User: The target is the large subunit ribosomal protein L7A from Eubacteriales: MSGKLPNKKIVGAKQTLKALKQATAKIVYVAKDADKKVTQPIIDLCNEAKVELVIVESMQELGRLCGIDVGASAACILKD

The starting design is an antibody Fv: VH: EVQLQESGPSLVKPSQTLSLTCSVTGDSNIFLIWSWIRKFPGNKLEYMGYILGEELTNYHPSLKSRISITRDTSKNQYYLQLNSVTTEDTATYYCARSNGEYWGQGTSVTVSS VL: DIVLTQSPATLSVTPGDSVSLSCRASQSVYSLLHWYQQKSHESPRLLIKYAKTLASGIPSRFSGSGSGTDFTLSINSVETEDFGMYFCQQIASSPPTFGGGTKLEIK

A model of the two together, with the target as the first chain:
Amino acid sequence: MSGKLPNKKIVGAKQTLKALKQATAKIVYVAKDADKKVTQPIIDLCNEAKVELVIVESMQELGRLCGIDVGASAACILKD
Amino acid sequence: EVQLQESGPSLVKPSQTLSLTCSVTGDSNIFLIWSWIRKFPGNKLEYMGYILGEELTNYHPSLKSRISITRDTSKNQYYLQLNSVTTEDTATYYCARSNGEYWGQGTSVTVSS
Amino acid sequence: DIVLTQSPATLSVTPGDSVSLSCRASQSVYSLLHWYQQKSHESPRLLIKYAKTLASGIPSRFSGSGSGTDFTLSINSVETEDFGMYFCQQIASSPPTFGGGTKLEIK
């Protein structure tokens, strides 16, 4: 099993964008093969807010990192 | 702040295994992508692959059969192993962190008889 | 593989000139394109991330523009420390690929 993200995380594009707007996201993840309409606003806000952004190869990889049985288009680790 | 430094042999014979170490000082967050990149003579850059988390790896398709990227979190080190090298593997090797904001200084490796 | 074609291969200028360097992708990379500077005997240095975002610590004379397949790095009033190689990199498709570089040299 690849290393999983810590328990203090958010999974999902909508919730990740919300965490970014609330300034609670520490590291944000987006999948390369996700719909760009979904991921582009997240990428833009990460750049504006100077939040670390990691682009992972696929939604399946991000799902595995999040410990779920389905793919994920975005996720984040929350600030302490 | 994060600092990266590559180390390993500068000369390797054909058919041998090239083994390099990336030593990290500062924040060595395993939840970021840690990459190996090389620069060939003639200024051509090639992204070799990365590790994310404890063992999630992704490799350049042309290297997949002979590359391994691993880590030792207790030492804050990342490793590159490239098997069965040829003279075409002669390059400067860099380790880097995601977003490309931190690079090691590079280590020059020559593959020659 | 996505091919990035950089032009010109070499650009000879005098300090104070303003320049534009081109990177063209063989297919859309959206905004997932970075620009790096590499001087002799140094490691690459990130200048621009995600097509247009200035990286930390980079002077404002550097700027990036473009999306899709056509990208430009601009340097307003080149300074002597700016001479060296410039590379673009796409991270939209695997494997990530780099352009062949543009050498910025003193005239």

How does it sit, numbering each chain sequentially?

Expert: Heavy-chain CDR-H1 covers a largely hydrophobic patch around target Leu5, Pro6, Ile27 and Ile77. CDR-H2 reaches target Glu57, Glu61 and Leu65, and CDR-H3 meets Glu52. The light chain spans target Lys32 to Asn47 and the strand bearing Leu53 and Ile55. All structures and outcomes here are computed, with no experiment behind them.

User: What happens with tryptophan in place of heavy-chain Phe31 and tyrosine in place of heavy-chain Asn58?

Expert: This is a predicted gain, and the candidate becomes the baseline. In CDR-H1, Trp31 keeps phenylalanine's contacts with target Leu5, Pro6 and Ile77 and its backbone hydrogen bond to Tyr29, while adding Lys4. Tyr58 in CDR-H2 rests against target Glu57, as asparagine does. The larger rings may bury more surface, though either mutation could be responsible.

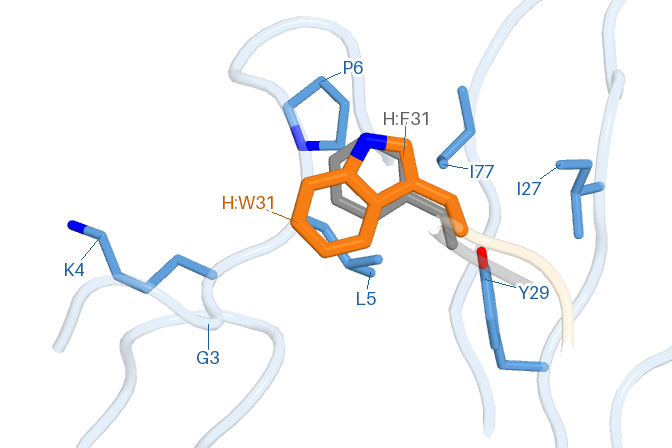
Tryptophan in place of heavy-chain Phe31 near target Lys4, Leu5, Pro6 and Ile77, with old side chains gray, new ones orange and target residues blue. Only one of the repeated predictions is pictured each time, with dashes for its possible hydrogen bonds; some don't hold up in repeat predictions, and the text doesn't count them.

User: And isoleucine in place of light-chain Ser93, with asparagine in place of light-chain Ser94?

Expert: The pair is predicted to be harmful. In CDR-L3, Ile93 loses serine's faint contact with target Lys32. Asn94 preserves the hydrogen bonds to target Lys32 and Glu57, and light-chain Ile91 gains a backbone bond to Lys32, so the contacts leave the loss unexplained.

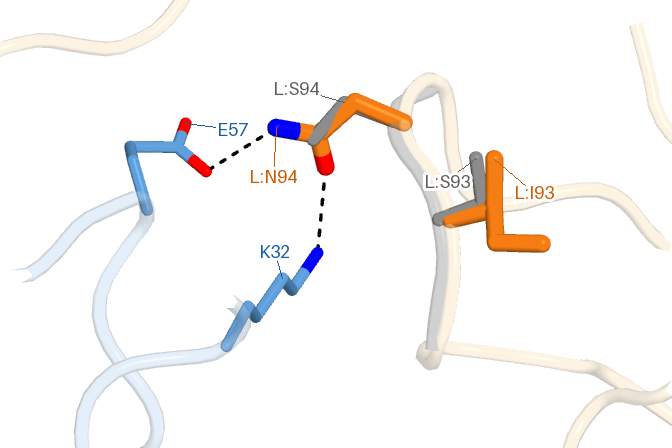
Isoleucine and asparagine in place of light-chain Ser93 and Ser94, with target Lys32 and Glu57.

User: What about phenylalanine in place of heavy-chain Leu56 and leucine in place of light-chain Ile91?

Expert: They are predicted to be harmless, without improving on the baseline, which stays. In CDR-H2, leucine only grazes target Glu61, Arg64 and Leu65, whereas Phe56 lies against them and Gly3. Position 91 in CDR-L3 skims target Lys32 and Ile55 either way.

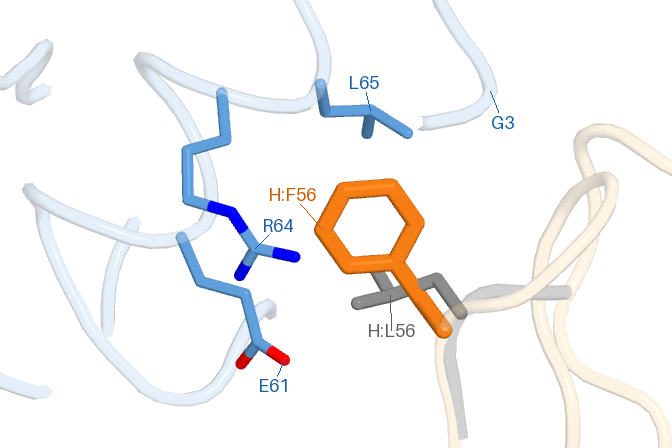
Phenylalanine in place of heavy-chain Leu56, with target Gly3, Glu61, Arg64 and Leu65.

User: How about phenylalanine in place of heavy-chain Leu52 and lysine in place of light-chain Leu32?

Expert: The result is a large predicted loss, and the antibody cannot be placed reliably. In the baseline, Leu52 in CDR-H2 brushes target Tyr29, Val56 and Leu65, while Leu32 in CDR-L1 leans on Ile43. The ring may crowd its site, or lysine may bring charge into a hydrophobic contact.

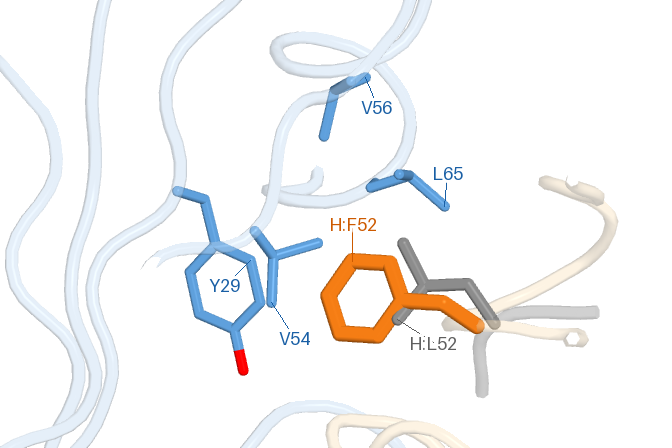
Phenylalanine in place of heavy-chain Leu52, with target Tyr29, Val56 and Leu65.

User: Suppose we put phenylalanine in place of heavy-chain Trp31 and glutamine in place of light-chain Tyr30?

Expert: That candidate is inferior by the score. Phe31 gives up target Lys4, although heavy-chain Glu54 picks up Gly3. Gln30 in CDR-L1 still meets target Lys36, but lacks a flat ring to lay along the lysine's carbon chain. Either reduction in aromatic surface could matter.

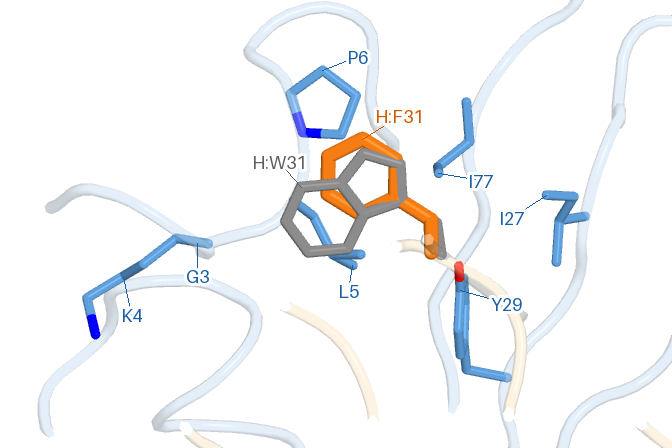
Phenylalanine in place of heavy-chain Trp31, with target Lys4, Leu5, Pro6 and Ile77.

User: What of glutamine in place of light-chain Tyr50 and proline in place of light-chain Ala92?

Expert: These are expected to reduce affinity. Tyr50 in CDR-L2 covers target Asn47 and Leu53, but glutamine keeps only Asn47, possibly leaving the leucine exposed. Pro92 grazes target Lys32 as alanine does, yet may constrain CDR-L3, where Ile91 gains a backbone hydrogen bond to that lysine.

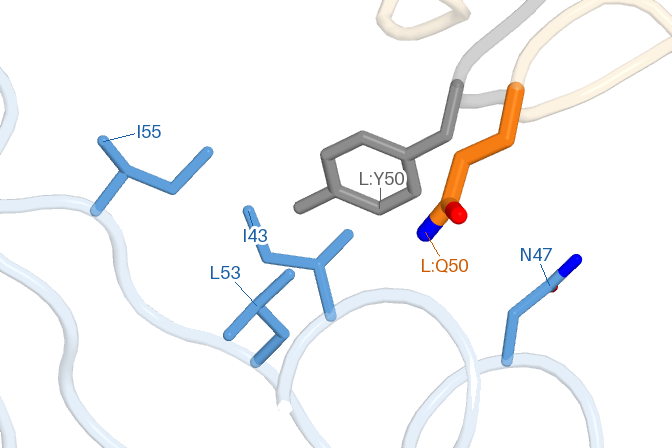
Glutamine in place of light-chain Tyr50, with target Asn47 and Leu53.

User: And valine in place of heavy-chain Asn29, with glutamate in place of heavy-chain Arg97?

Expert: This is expected to be a far weaker binder, and no dependable arrangement emerges. Baseline Asn29 in CDR-H1 only skims target Lys26 and Ile27, whereas Arg97 in CDR-H3 forms a salt bridge with Glu52. Turning that attraction into repulsion is the likelier cause, though valine may contribute.

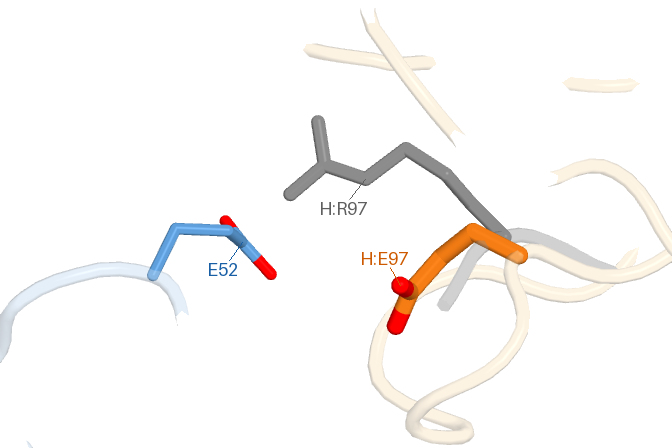
Glutamate in place of heavy-chain Arg97 near target Glu52, with the variant laid onto the earlier pose.

User: How do arginine in place of heavy-chain Tyr58 and tyrosine in place of light-chain Leu54 fare?

Expert: They are about level by the score, so the baseline stands. Arg58 retains target Glu57 and adds a salt bridge to Glu61, suiting this acidic stretch. Tyr54 in CDR-L2 loses leucine's faint touch on target Lys50. The effects may be small or may cancel.

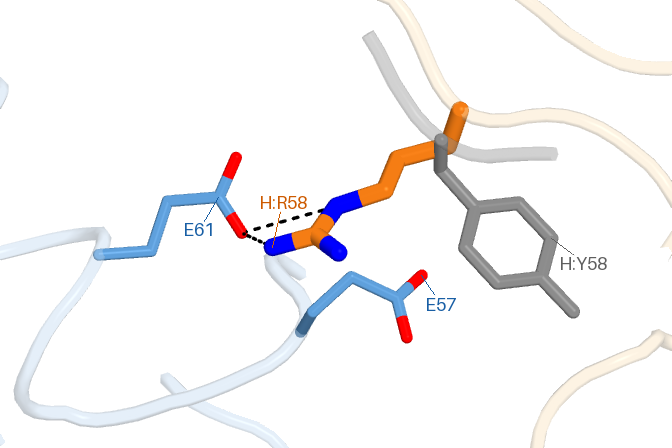
Arginine in place of heavy-chain Tyr58, with target Glu57 and Glu61.

User: What about aspartate in place of heavy-chain Trp31 and valine in place of light-chain Leu32?

Expert: They are predicted to be very harmful. Asp31 abandons tryptophan's hydrophobic patch and lies near target Asp80, which probably repels it. The shorter Val32 loses target Ile43. The antibody settles differently, with heavy-chain Leu32 sliding from target Ile27 and Glu52 to Lys26, and heavy-chain Ile33 leaving Val54 for Ile27 and Glu52.

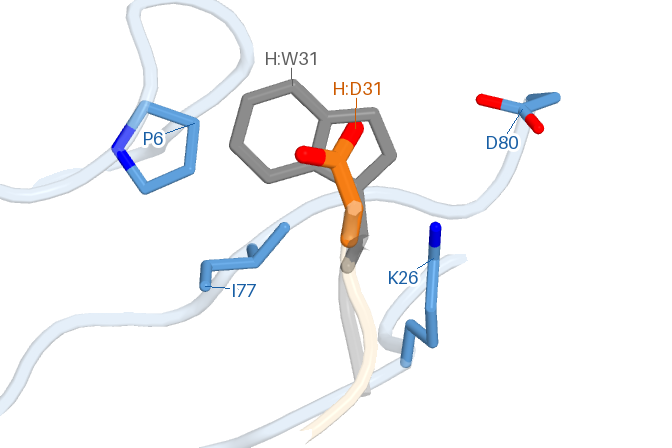
Aspartate in place of heavy-chain Trp31 near target Pro6, Ile77 and Asp80, with the old binder laid onto the new pose.

User: And phenylalanine in place of heavy-chain Tyr50, with glycine in place of light-chain Ser94?

Expert: A predicted loss follows. Phe50 in CDR-H2 gives up tyrosine's slight contact with target Val56 and Glu57. Gly94 holds target Lys32 through its backbone but loses the hydrogen bond to Glu57. Both mutations remove a hydroxyl near that glutamate, plausibly leaving it short of partners.

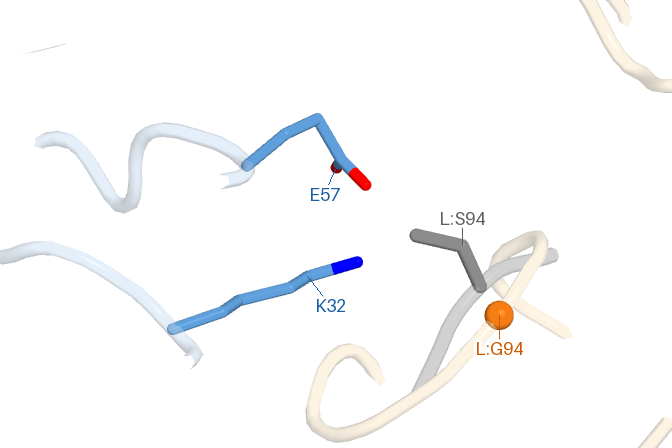
Glycine in place of light-chain Ser94, with target Lys32 and Glu57.

User: What comes of tryptophan in place of heavy-chain Asn29 and arginine in place of light-chain Ser94?

Expert: They are expected to reduce affinity sharply. Trp29 reaches target Pro6, Ile27 and Ile77, but heavy-chain Trp31 loses Ile77. Arg94 trades serine's hydrogen bonds for salt bridges to target Glu57 and Glu61, while heavy-chain Tyr58 loses Glu57. Heavy-chain Ser98 gains a hydrogen bond to target Glu52, yet the bulky newcomers seem to displace established contacts.

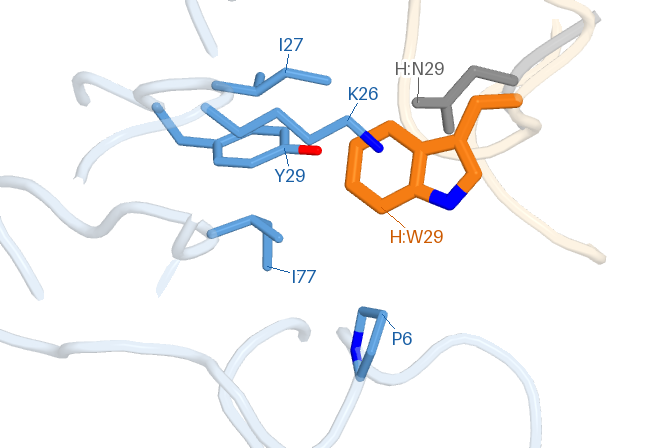
Tryptophan in place of heavy-chain Asn29, with target Pro6, Ile27 and Ile77.

User: How about lysine in place of heavy-chain Asn99 and isoleucine in place of light-chain Tyr50?

Expert: The candidate is far inferior by the score. Asn99 in CDR-H3 lightly touches target Glu52 and Leu53, whereas Lys99 pairs with Glu57 but sits near the like-charged Lys32. Ile50 keeps target Asn47 and loses Leu53. Repulsion and lost coverage may both count.

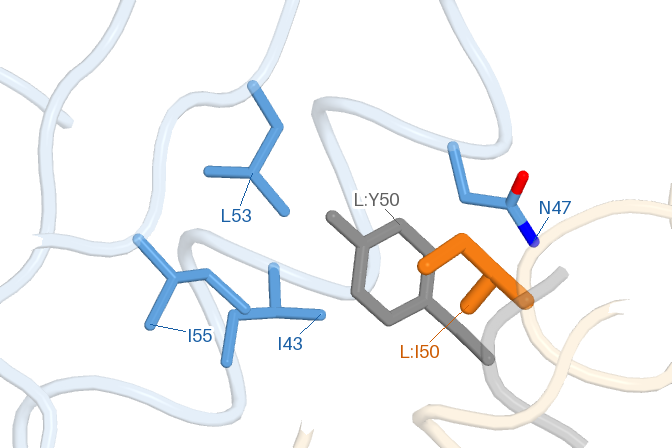
Isoleucine in place of light-chain Tyr50, with target Asn47 and Leu53.

User: And valine in place of light-chain Lys49, with arginine in place of light-chain Tyr50?

Expert: This is expected to be a weaker binder. Val49, in the framework, loses lysine's marginal contact with target Asn47. Arg50 keeps both Asn47 and Leu53 and adds a hydrogen bond to Asn47, so the contacts offer little explanation. Tyrosine's rigid ring may simply fit better.

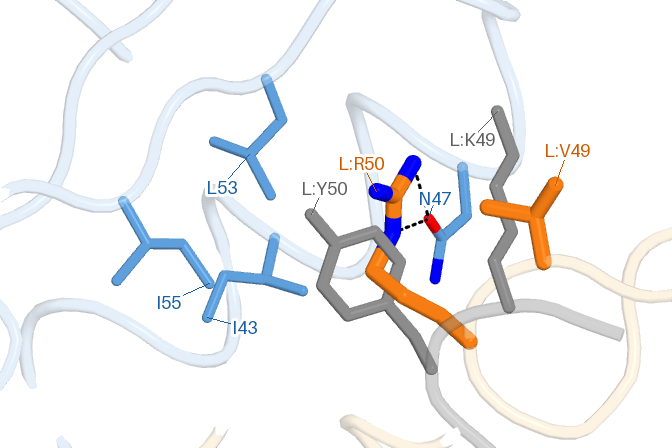
Valine and arginine in place of light-chain Lys49 and Tyr50, with target Asn47 and Leu53.

User: What about alanine in place of heavy-chain Ser28 and tyrosine in place of heavy-chain Glu54?

Expert: The pair is expected to enhance affinity and is carried into the baseline. Position 28 in CDR-H1 makes no lasting target contact either way, and Tyr54 in CDR-H2 meets target Ser2, as glutamate does. The contacts do not explain the gain, though an uncharged ring may be easier to bury.

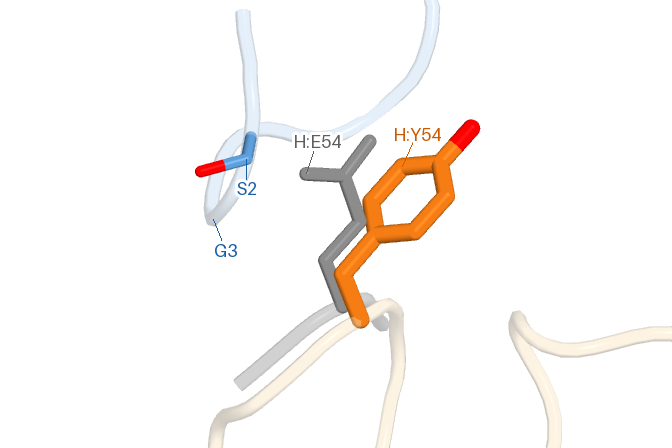
Tyrosine in place of heavy-chain Glu54, with target Ser2 and Gly3.

User: On this baseline, what of phenylalanine in place of heavy-chain Leu56 and leucine in place of light-chain Ile91?

Expert: Again there is no predicted change, and neither mutation is kept. Phe56 extends beyond target Leu65 to Glu61 and Arg64, and heavy-chain Leu52 gains Leu65, but Leu91 loosens the contact with target Ile55. These effects may offset each other.

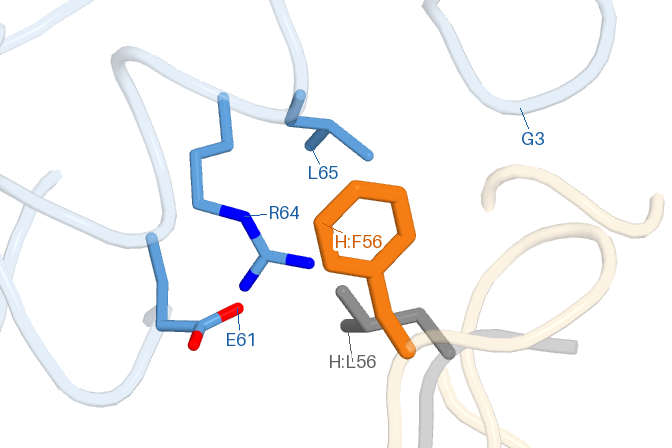
Phenylalanine in place of heavy-chain Leu56, with target Glu61, Arg64 and Leu65.

User: And histidine in place of heavy-chain Trp31, with lysine in place of heavy-chain Ile33?

Expert: That brings a large predicted loss, with no trustworthy placement of the antibody. In the baseline, Trp31 covers the patch around target Pro6, and Ile33 rests on Val54. A smaller polar ring and a charged side chain probably suit these hydrophobic surfaces poorly.

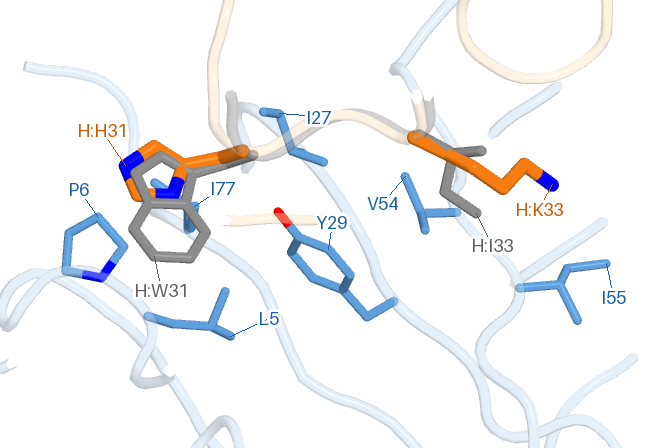
Histidine and lysine in place of heavy-chain Trp31 and Ile33 near target Pro6, Val54 and Ile77, with the variant laid onto the earlier pose.

User: Which design is best overall?

Expert: The one with heavy-chain Ala28, Trp31, Tyr54 and Tyr58 is superior to the start by the score, and its modelled interface is confident: VH: EVQLQESGPSLVKPSQTLSLTCSVTGDANIWLIWSWIRKFPGNKLEYMGYILGYELTYYHPSLKSRISITRDTSKNQYYLQLNSVTTEDTATYYCARSNGEYWGQGTSVTVSS VL: DIVLTQSPATLSVTPGDSVSLSCRASQSVYSLLHWYQQKSHESPRLLIKYAKTLASGIPSRFSGSGSGTDFTLSINSVETEDFGMYFCQQIASSPPTFGGGTKLEIK

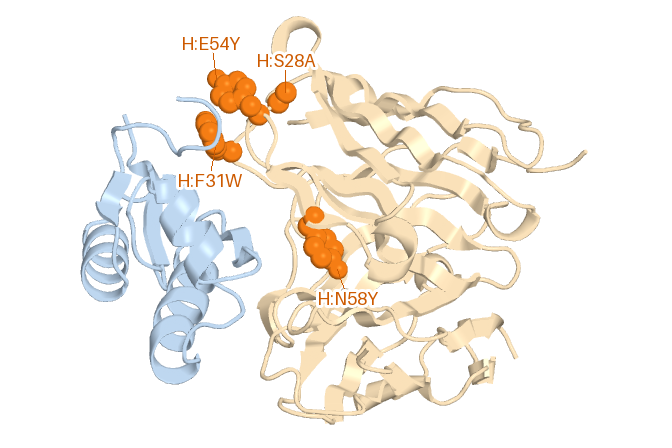
The whole final complex, with the target pale blue, the binder pale orange and side chains differing from the start as orange spheres.

User: What does this target want from a binder?

Expert: Mutations come in pairs, so individual preferences are inferences. The predictions favor a large aromatic at heavy-chain 31 over target Leu5, Pro6 and Ile77, with aliphatic side chains at heavy-chain 32 and 33 against Ile27 and Val54, and at light-chain 32 against Ile43 and Ile55. They favor tyrosines at light-chain 30 and 50, covering target Lys36, Asn47 and Leu53.

Among polar contacts, they favor heavy-chain Arg97 opposite target Glu52, light-chain Ser31 bonding to Gln40, and a small hydroxyl at light-chain 94 linking Lys32 and Glu57. Tyrosine suits heavy-chain 54 and 58, while arginine at 58 and phenylalanine at 56 appear tolerated.

They disfavor charge on the hydrophobic patches, new like-charge pairings, and bulk that displaces neighbors. Extra contacts alone do not ensure a predicted gain.